Interviewer: The target is a zinc finger CHCC-type domain-containing protein from Hyphomicrobiales.
Target sequence: MAENQTPHFQNTDGHSEIEIPVKKFKCIGAYPPHDHPHIFLDMGKNKNIVCPYCSTKFTLNETLSARETIPTNCVVEQ
Starting antibody, heavy chain (HC) then light chain (LC), each numbered sequentially from its first residue: VH: EVKLVESGGGLVQPGGSLSLSCAASGFTDDYDHYTWVRQPPGKALEWLALILSKTYGETTEYSASVKGRFTISRDNSQSILYLQMNALRAEDSATYYCTRTDQQTGGFDYWGQGTTLTVSS VL: DIQMTQSPASLSVSVGETVTITCRATKNINNRLAWYQQKQGRSPQLLVYAASNLFDGVPSRFSGSGSGTQFSLRINSLQSEDFGNYYCQHARIFHGTFGGGTKLEIK

A model of the two together, with the target as the first chain:
Amino acid sequence: MAENQTPHFQNTDGHSEIEIPVKKFKCIGAYPPHDHPHIFLDMGKNKNIVCPYCSTKFTLNETLSARETIPTNCVVEQ
Amino acid sequence: EVKLVESGGGLVQPGGSLSLSCAASGFTDDYDHYTWVRQPPGKALEWLALILSKTYGETTEYSASVKGRFTISRDNSQSILYLQMNALRAEDSATYYCTRTDQQTGGFDYWGQGTTLTVSS
Amino acid sequence: DIQMTQSPASLSVSVGETVTITCRATKNINNRLAWYQQKQGRSPQLLVYAASNLFDGVPSRFSGSGSGTQFSLRINSLQSEDFGNYYCQHARIFHGTFGGGTKLEIK
């Protein structure tokens, strides 16, 4: 299993918003073969960011553990 | 102060090329996305092309109507947005607007005054 | 992919009346819907973002509502300066497509 990689998140289920524990990550959209181009996103000084491909809003929730999302199971295993 | 100013429109023959520019002031390279939108005379607005901010790697995307013929680019040192238009057709005749795309909402919160392209023989 | 259909295409009303313009998406777009006003010979101006939030400086007689696939722009107590064209937009970053527009004419 790869170490120290940028976390990847997915939104196959089509949630309007996903809470994540980090500001820097990759969005893949749906799981392959329905994924969009994998894109690095950085919230910067903001607490959220919207993916330009799938329109998923990712919101920072610093109380989450590294593999936790709301809704659950939006982390992509690497 | 935030301002967008388009220029470069004119009269071109079918098959010709033209480059539009958009001077952006009061914006930053880091978080500002830019979009070209056009409007043929008496018709609806049409989304054409977008370039992401520098922070997002300046990824581009195009509508199917212009993909392969038009190229969006940005010169961050001069704060200028470009639209290179090749293989022009009569249906490309329109007023062309540059806009800022709000990264949070996807809405167009600032618009230039527009520049007009006419493609005719 | 996702198409935005506005209705009506045109509307002729008197000053002081209440107007409702509708916009339908072919698929669920949550609240990612914006409304624009374009007066004759002018650039469009943002009125509403995220379906229901008024942009700064927009008069309170304007309001947006809806979510999912059905959206409305309402103008209470229509003023003479409100005539022009109105557009909805699927407010996503890539391919933020527009509705066909609604022409609002004052009787």
Everything we discuss is computed: a structure prediction model supplies both the poses and the interface scores that decide each outcome, and no assay stands behind them.

Interviewer: The first candidate carries two mutations, HC Tyr31→Trp in CDR-H1 and LC Asn30→Tyr in CDR-L1. Characterise their joint effect on binding to the target.

Designer: Unfavourable: predicted binding suffers, so the starting design remains the running best. Both mutations bring in larger aromatic side chains, but neither the old residues nor the new ones are placed reliably against the target. The contacts therefore give no reason for the drop, and the two mutations can't be separated.

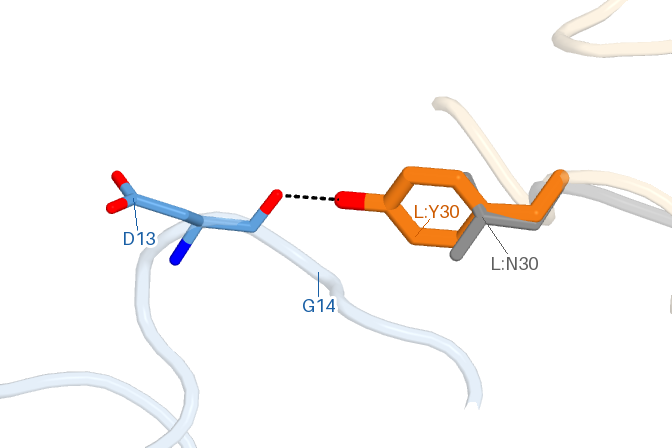
LC Asn30→Tyr, with the old side chain in gray, the new one in orange and target residues Asp13 and Gly14 in blue. Each close-up shows one of several predicted models, with close polar atoms joined by dashes; only those that persist from model to model count as bonds in the text.

Interviewer: Next is HC Thr101→Val, in CDR-H3, on the starting design. If it were the only difference from the running best, would binding remain the same?

Designer: No, it would be expected to decrease, and the starting design stays in place. Valine is close to threonine in size but swaps the hydroxyl for a methyl group, so the loop loses a polar group. That loss may matter within the antibody itself, but this is a guess: neither version has a dependable position against the target.

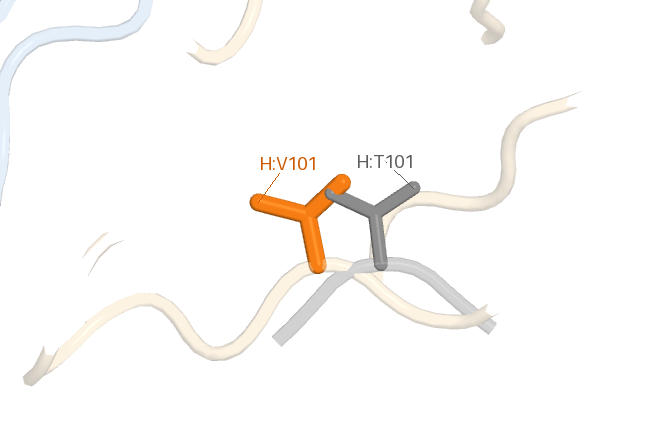
HC Thr101→Val, with no target residue close enough to be drawn.

Interviewer: The next candidate returns to LC position 30 in CDR-L1, this time with Asn30→Met alone. Would it make the binder better?

Designer: Probably, yes, according to the prediction, and it becomes the running best. Asn30 had no reliable contact, whereas Met30 rests against the target's Ser16. A plausible reason is that methionine's long, flexible, nonpolar side chain suits this edge better than a short polar amide. Tyrosine is also large but came out worse alongside another mutation, so size alone isn't a safe explanation.

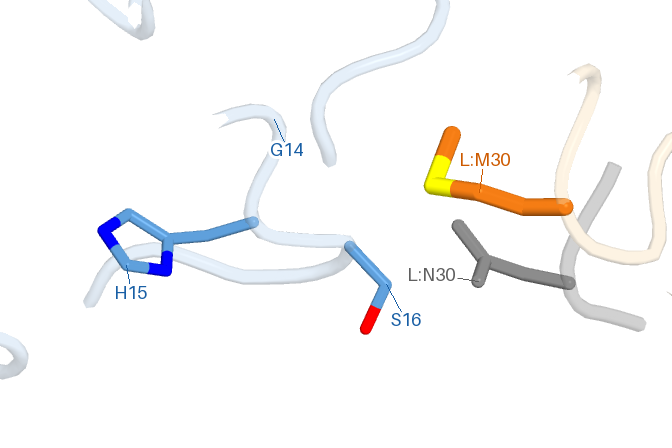
LC Asn30→Met, shown with target residues Gly14, His15 and Ser16.

Interviewer: On that new design, take HC Tyr56→Trp in CDR-H2 together with LC Ile93→Ala in CDR-L3. In what direction, if any, would they move binding to the target?

Designer: Downward, and by a large margin in the prediction, so the Met30 design is kept. Before the change, HC Tyr56 lies against the target's Ile49, and LC Ile93 covers Val50 and Pro52. Afterwards neither position has a trustworthy contact. Alanine offers much less nonpolar surface than isoleucine, and tryptophan is bulkier than tyrosine; either could be responsible, and the pair doesn't tell us which.

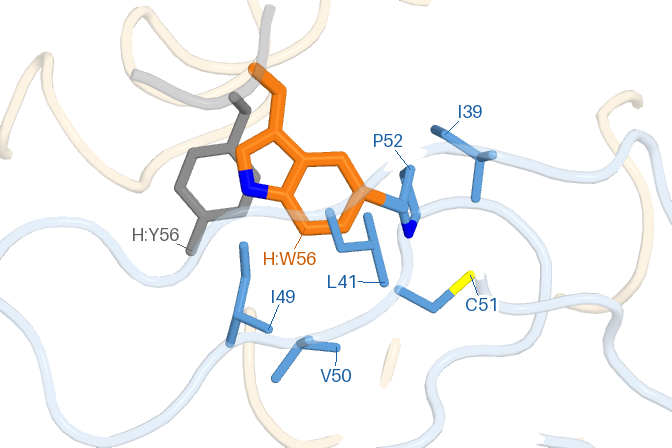
HC Tyr56→Trp, shown with target residues Ile39, Leu41, Ile49, Val50, Cys51 and Pro52.

Interviewer: Now HC Leu52→Phe in CDR-H2 and LC Phe94→Ser in CDR-L3, again on the Met30 design. Characterise their effect.

Designer: Unfavourable: predicted binding suffers badly, and the running best is unchanged. HC Leu52 touches the target's Pro52. LC Phe94 covers Pro52 and Tyr53, and its backbone hydrogen-bonds to the backbone of Pro52. None of this is reliably retained. Serine is small and polar, so losing phenylalanine's nonpolar surface is a likely contributor, though the heavy-chain mutation may share the blame.

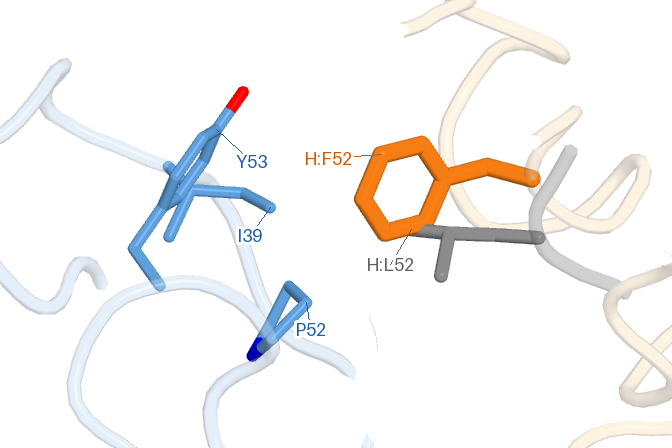
HC Leu52→Phe, shown with target residues Ile39, Pro52 and Tyr53.

Interviewer: A single mutation follows: HC Thr55→Asn, in CDR-H2. If it were the only difference from the running best, would binding remain the same?

Designer: No, it would be predicted to decrease sharply, so this one isn't carried forward either. Thr55 only grazes the target's Asp42, and Asn55 has no reliable contact at all. Asparagine replaces a methyl and a hydroxyl with a larger amide, which may fit less well beside Asp42. Still, so light a contact doesn't by itself account for so large a fall.

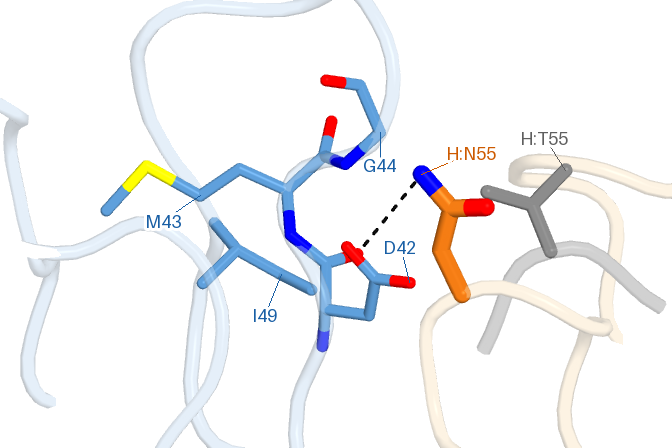
HC Thr55→Asn, shown with target residues Asp42, Met43, Gly44 and Ile49.

Interviewer: The next candidate pairs HC Tyr56→Ser in CDR-H2 with HC Gln103→Met in CDR-H3. Would they make the binder better?

Designer: Probably, yes, by the prediction, and both mutations are carried forward in a new running best. Tyr56 had leaned on Ile49; Ser56 instead uses its side chain to hydrogen-bond to the backbone of Asp42. Gln103 had only slight contact with Asn46 and Val50, while Met103 lies against Ile49 and Pro52, with a backbone-to-backbone hydrogen bond to Val50.

Around them, HC Tyr31 now meets Gly44, Thr55 sits against Asp42 and Thr59 reaches Ile39. In exchange, HC Leu52 loses Pro52, Gln104 loses a hydrogen bond to Asn48, and LC Met30 leaves Ser16. Nonpolar methionine plausibly suits the Ile49 and Pro52 surface better than polar glutamine, but the gain belongs to the pair.

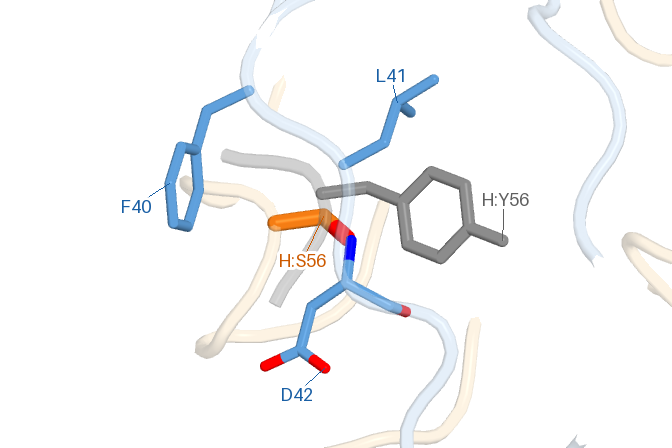
HC Tyr56→Ser, with the old binder laid onto the new pose and target residues Phe40, Leu41 and Asp42 shown.

Interviewer: On this Ser56/Met103 design, consider HC Tyr31→Phe in CDR-H1 with LC Phe94→Ile in CDR-L3. In what direction would they move binding?

Designer: No clear direction; predicted binding stays about where it is, and the running best is retained. Phe31 still meets Gly44, and Ile94 still covers Pro52 and Tyr53. HC Glu61 also picks up Tyr53, by contact and a hydrogen bond. The simplest inference is that both replacements keep enough nonpolar bulk to hold the same surfaces, though a small gain and a small loss could be cancelling.

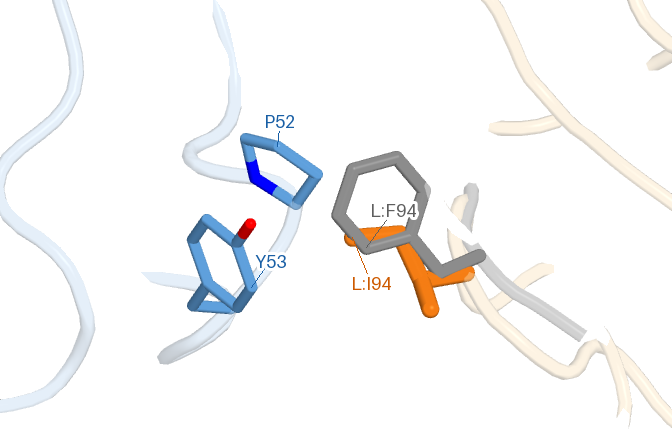
LC Phe94→Ile, shown with target residues Pro52 and Tyr53.

Interviewer: What about HC Tyr31→Leu with LC Ile93→Met, in CDR-H1 and CDR-L3? Characterise their effect.

Designer: Unfavourable: predicted binding falls a long way, and the running best stands. Leu31 turns from Gly44 to Asp42, and Met93 keeps Pro52 but loses Val50. Further off, HC Ser56 gives up its hydrogen bond to the Asp42 backbone for contact with Ile39, Thr59 leaves Ile39, and Met103 leaves Pro52, while Leu52 gains Pro52. Leucine lacks an aromatic ring, which may be why position 31 settles elsewhere, but the pairing leaves the cause open.

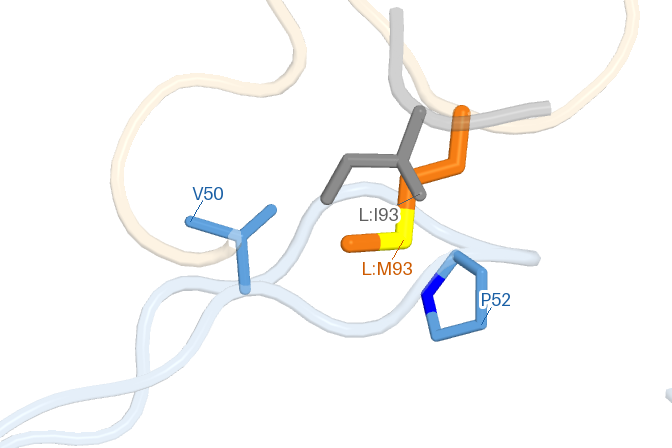
LC Ile93→Met, shown with target residues Val50 and Pro52.

Interviewer: Next, HC Thr28→Val in CDR-H1 and HC Ser56→Tyr in CDR-H2. If these were the only differences from the running best, would binding remain the same?

Designer: No, it would be expected to decrease greatly, so Thr28 and Ser56 stay. Thr28 has only marginal contact with the target's Lys45, whereas Ser56 holds the Asp42 backbone through its side chain. Neither replacement is placed reliably. Tyrosine's bulk may no longer fit the arrangement built around serine, but the valine can't be cleared of blame.

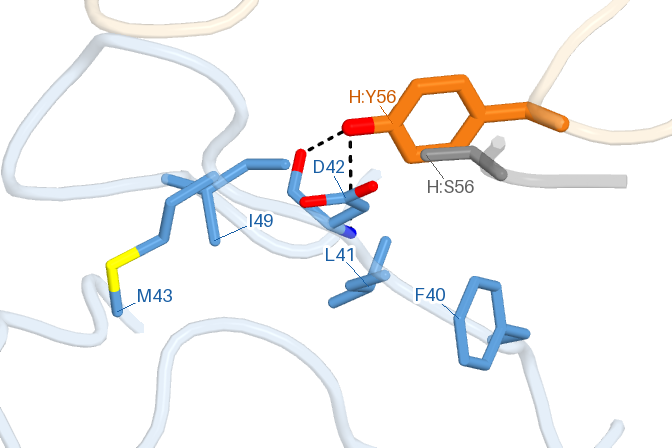
HC Ser56→Tyr, shown with target residues Phe40, Leu41, Asp42, Met43 and Ile49.

Interviewer: Now LC Phe94→Met on its own, in CDR-L3. Would it make the binder better?

Designer: Probably not; it looks worse in the prediction, and Phe94 is kept. Met94 covers the same Pro52 and Tyr53 as before, so the local contacts don't explain the loss. What disappears is elsewhere: HC Ser56's hydrogen bond to the Asp42 backbone and Thr59's contact with Ile39. Nor is the missing ring a full answer, since isoleucine lacks one too and held level alongside HC Tyr31→Phe.

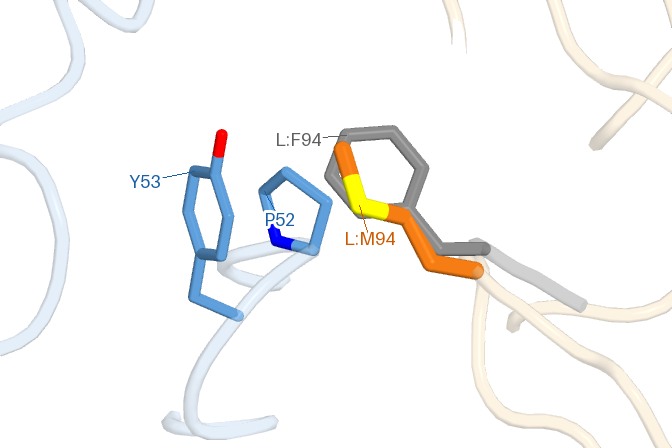
LC Phe94→Met, shown with target residues Pro52 and Tyr53.

Interviewer: Two more heavy-chain mutations: Asp29→Glu in CDR-H1 and Gly57→Glu in CDR-H2. In what direction would they move binding?

Designer: Upward, by the prediction, and with both included this is the new running best. Position 29 has no lasting contact with the target before or after. Gly57 has none either, but Glu57 lies along the target's Phe40. Glycine has no side chain to offer, so the new contact probably comes from glutamate's added reach. LC Ile93 loses Val50 in the process. Glu57 is the more visible change, yet the improvement still belongs to both mutations.

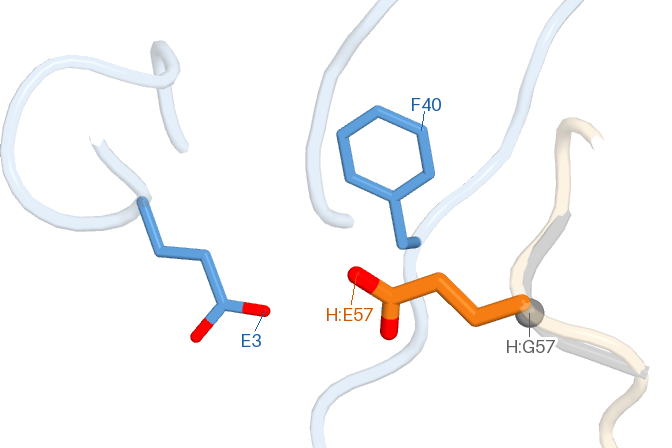
HC Gly57→Glu, shown with target residues Glu3 and Phe40.

Interviewer: With Glu29 and Glu57 in place, try HC Ser56→Thr in CDR-H2. Characterise its effect.

Designer: Neutral: predicted binding is about unaltered, and Ser56 stays in the running best. Thr56 lies against Leu41 and Asp42 in place of serine's hydrogen bond to the Asp42 backbone. HC Thr55 also loses a hydrogen bond to Asp42, while LC Met30 regains Ser16. Threonine is still small and brings an extra methyl group, so added nonpolar contact may offset the lost hydrogen bonds.

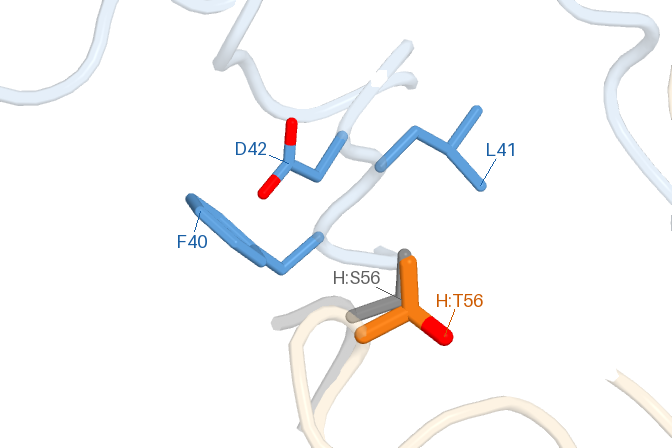
HC Ser56→Thr, shown with target residues Phe40, Leu41 and Asp42.

Interviewer: And HC Asp30→Ser, in CDR-H1? If it were the only difference from the running best, would binding remain the same?

Designer: Yes, it would be predicted to remain about the same, so Asp30 is kept. Neither residue has a lasting contact with the target. Removing this negative charge seems to cost nothing, which fits a position that takes little part in the interface.

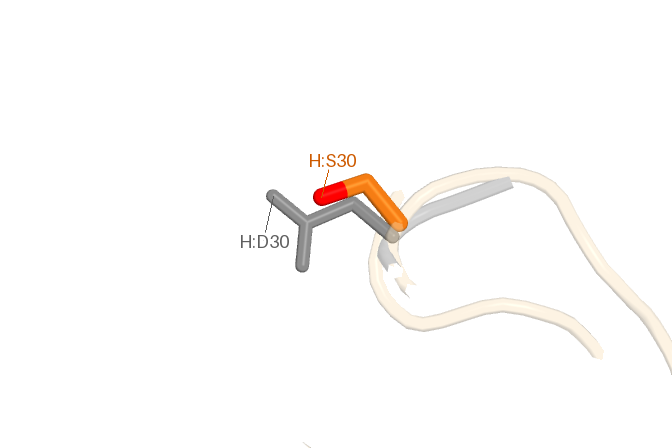
HC Asp30→Ser, with no target residue close enough to be drawn.

Interviewer: Next, HC Tyr31→Phe in CDR-H1 returns, now with HC Met103→Phe in CDR-H3. Would they make the binder better?

Designer: Probably not; it looks far worse in the prediction, and the running best holds. The whole pose shifts. Phe31 meets Phe40 instead of Gly44. Phe103 keeps Pro52 but exchanges Ile49 for Ile39 and loses the backbone hydrogen bond to Val50. HC Thr55 lets go of Asp42, Ser56 moves its hydrogen bond to the Phe40 backbone and touches Ile39, and Leu52 gains Tyr53. Tyr31→Phe held level in an earlier pairing, so the rigid ring at 103 is the likelier culprit, though this isn't isolated.

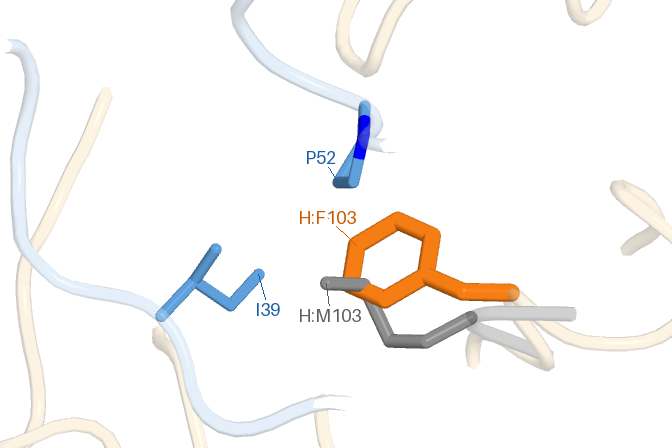
HC Met103→Phe, with the old binder laid onto the new pose and target residues Ile39 and Pro52 shown.

Interviewer: Then HC Ser56→Tyr in CDR-H2 with LC Phe94→Met in CDR-L3. In what direction would they move binding?

Designer: Downward, and steeply, in the prediction; neither is carried forward. Ser56 had its hydrogen bond to the Asp42 backbone, and Phe94 covered Pro52 and Tyr53; neither replacement is placed with confidence. Phe94→Met alone was predicted worse on the preceding design, so it may contribute. Tyrosine's size at 56 is again a plausible problem, but again it has a partner.

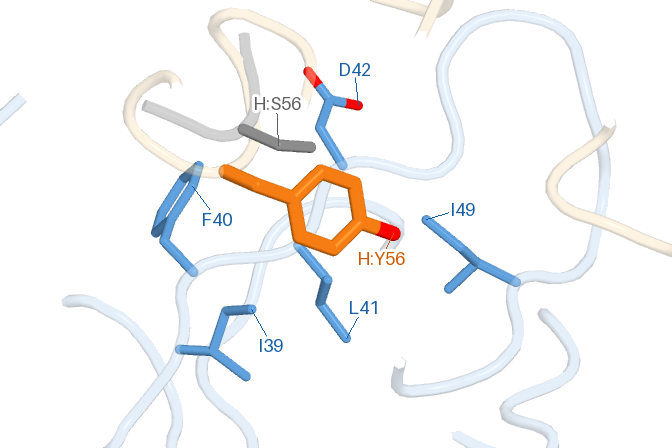
HC Ser56→Tyr, with the variant laid onto the earlier design's pose and target residues Ile39, Phe40, Leu41, Asp42 and Ile49 shown.

Interviewer: Now HC Thr105→Asp, a single mutation in CDR-H3. Characterise its effect.

Designer: Unfavourable: predicted binding suffers heavily, and the running best is unchanged. Position 105 has no lasting target contact in either version, so the effect appears indirect. HC Thr55 and Ser56 lose their hydrogen bonds at Asp42, and Thr59 leaves Ile39, while LC Met30 gains Ser16 and Ile93 gains Val50. The new negative charge may disturb the loop, but the contacts don't prove it.

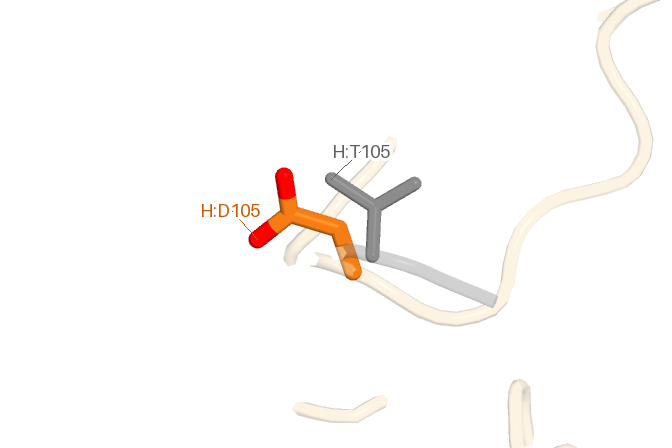
HC Thr105→Asp, with no target residue close enough to be drawn.

Interviewer: Which design finishes as the overall best?

Designer: The one with HC Asp29→Glu, Tyr56→Ser, Gly57→Glu and Gln103→Met, plus LC Asn30→Met. It is predicted to be far better than the start, with moderate confidence in its interface.
Final sequences: VH: EVKLVESGGGLVQPGGSLSLSCAASGFTEDYDHYTWVRQPPGKALEWLALILSKTSEETTEYSASVKGRFTISRDNSQSILYLQMNALRAEDSATYYCTRTDMQTGGFDYWGQGTTLTVSS VL: DIQMTQSPASLSVSVGETVTITCRATKNIMNRLAWYQQKQGRSPQLLVYAASNLFDGVPSRFSGSGSGTQFSLRINSLQSEDFGNYYCQHARIFHGTFGGGTKLEIK

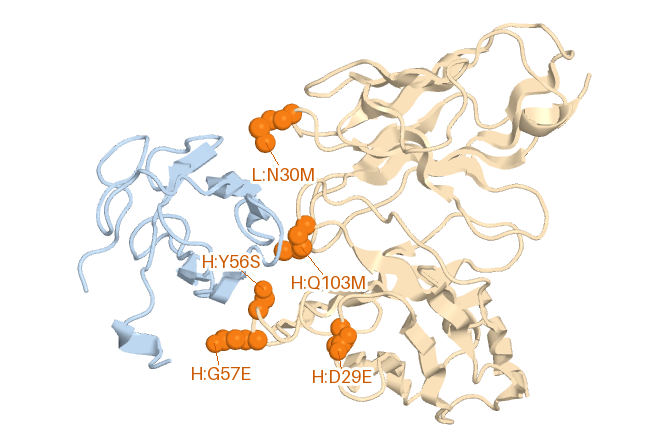
The whole final complex, with the target in pale blue, the binder in pale orange and the side chains that differ from the start as orange spheres.

Interviewer: So what does this target want from a binder?

Designer: The predictions favor a heavy chain that follows the target's Ile39 to Asp42 stretch and a CDR-H3 that covers Ile49 to Pro52. At HC 56 they favor a small hydroxyl residue, serine or threonine; tyrosine fell twice in this setting, each time with a partner. HC Thr55 is worth keeping beside Asp42, since asparagine alone was costly in an earlier design. Glu57 offers reach to Phe40, though its benefit was seen only with Glu29.

At HC 103, flexible, nonpolar methionine looks suited to Ile49 and Pro52, and phenylalanine looks risky. HC 31 seems to want an aromatic residue near Gly44: phenylalanine can stand in for tyrosine, while leucine fell in a pair. HC Gln104, never varied, hydrogen-bonds to Asn46 and to the Asn48 backbone, so it merits caution.

On the light chain, nonpolar bulk at 93 and 94 faces Pro52, and Phe94 also covers Tyr53. Alanine or methionine at 93 and serine at 94 all appeared in losing pairs; methionine at 94 lost alone, while isoleucine there held level in a pair. Met30 helped by itself, although its contact with Ser16 comes and goes. Arg32, also untested, touches Val50 and hydrogen-bonds to the Ser55 backbone.

What to avoid is bulk at HC 56, lost nonpolar surface at LC 93 and 94, and the assumption that residues away from the target are free to change. HC Asp30 tolerates serine, but Thr101→Val and Thr105→Asp both hurt the prediction without any clear target contact of their own.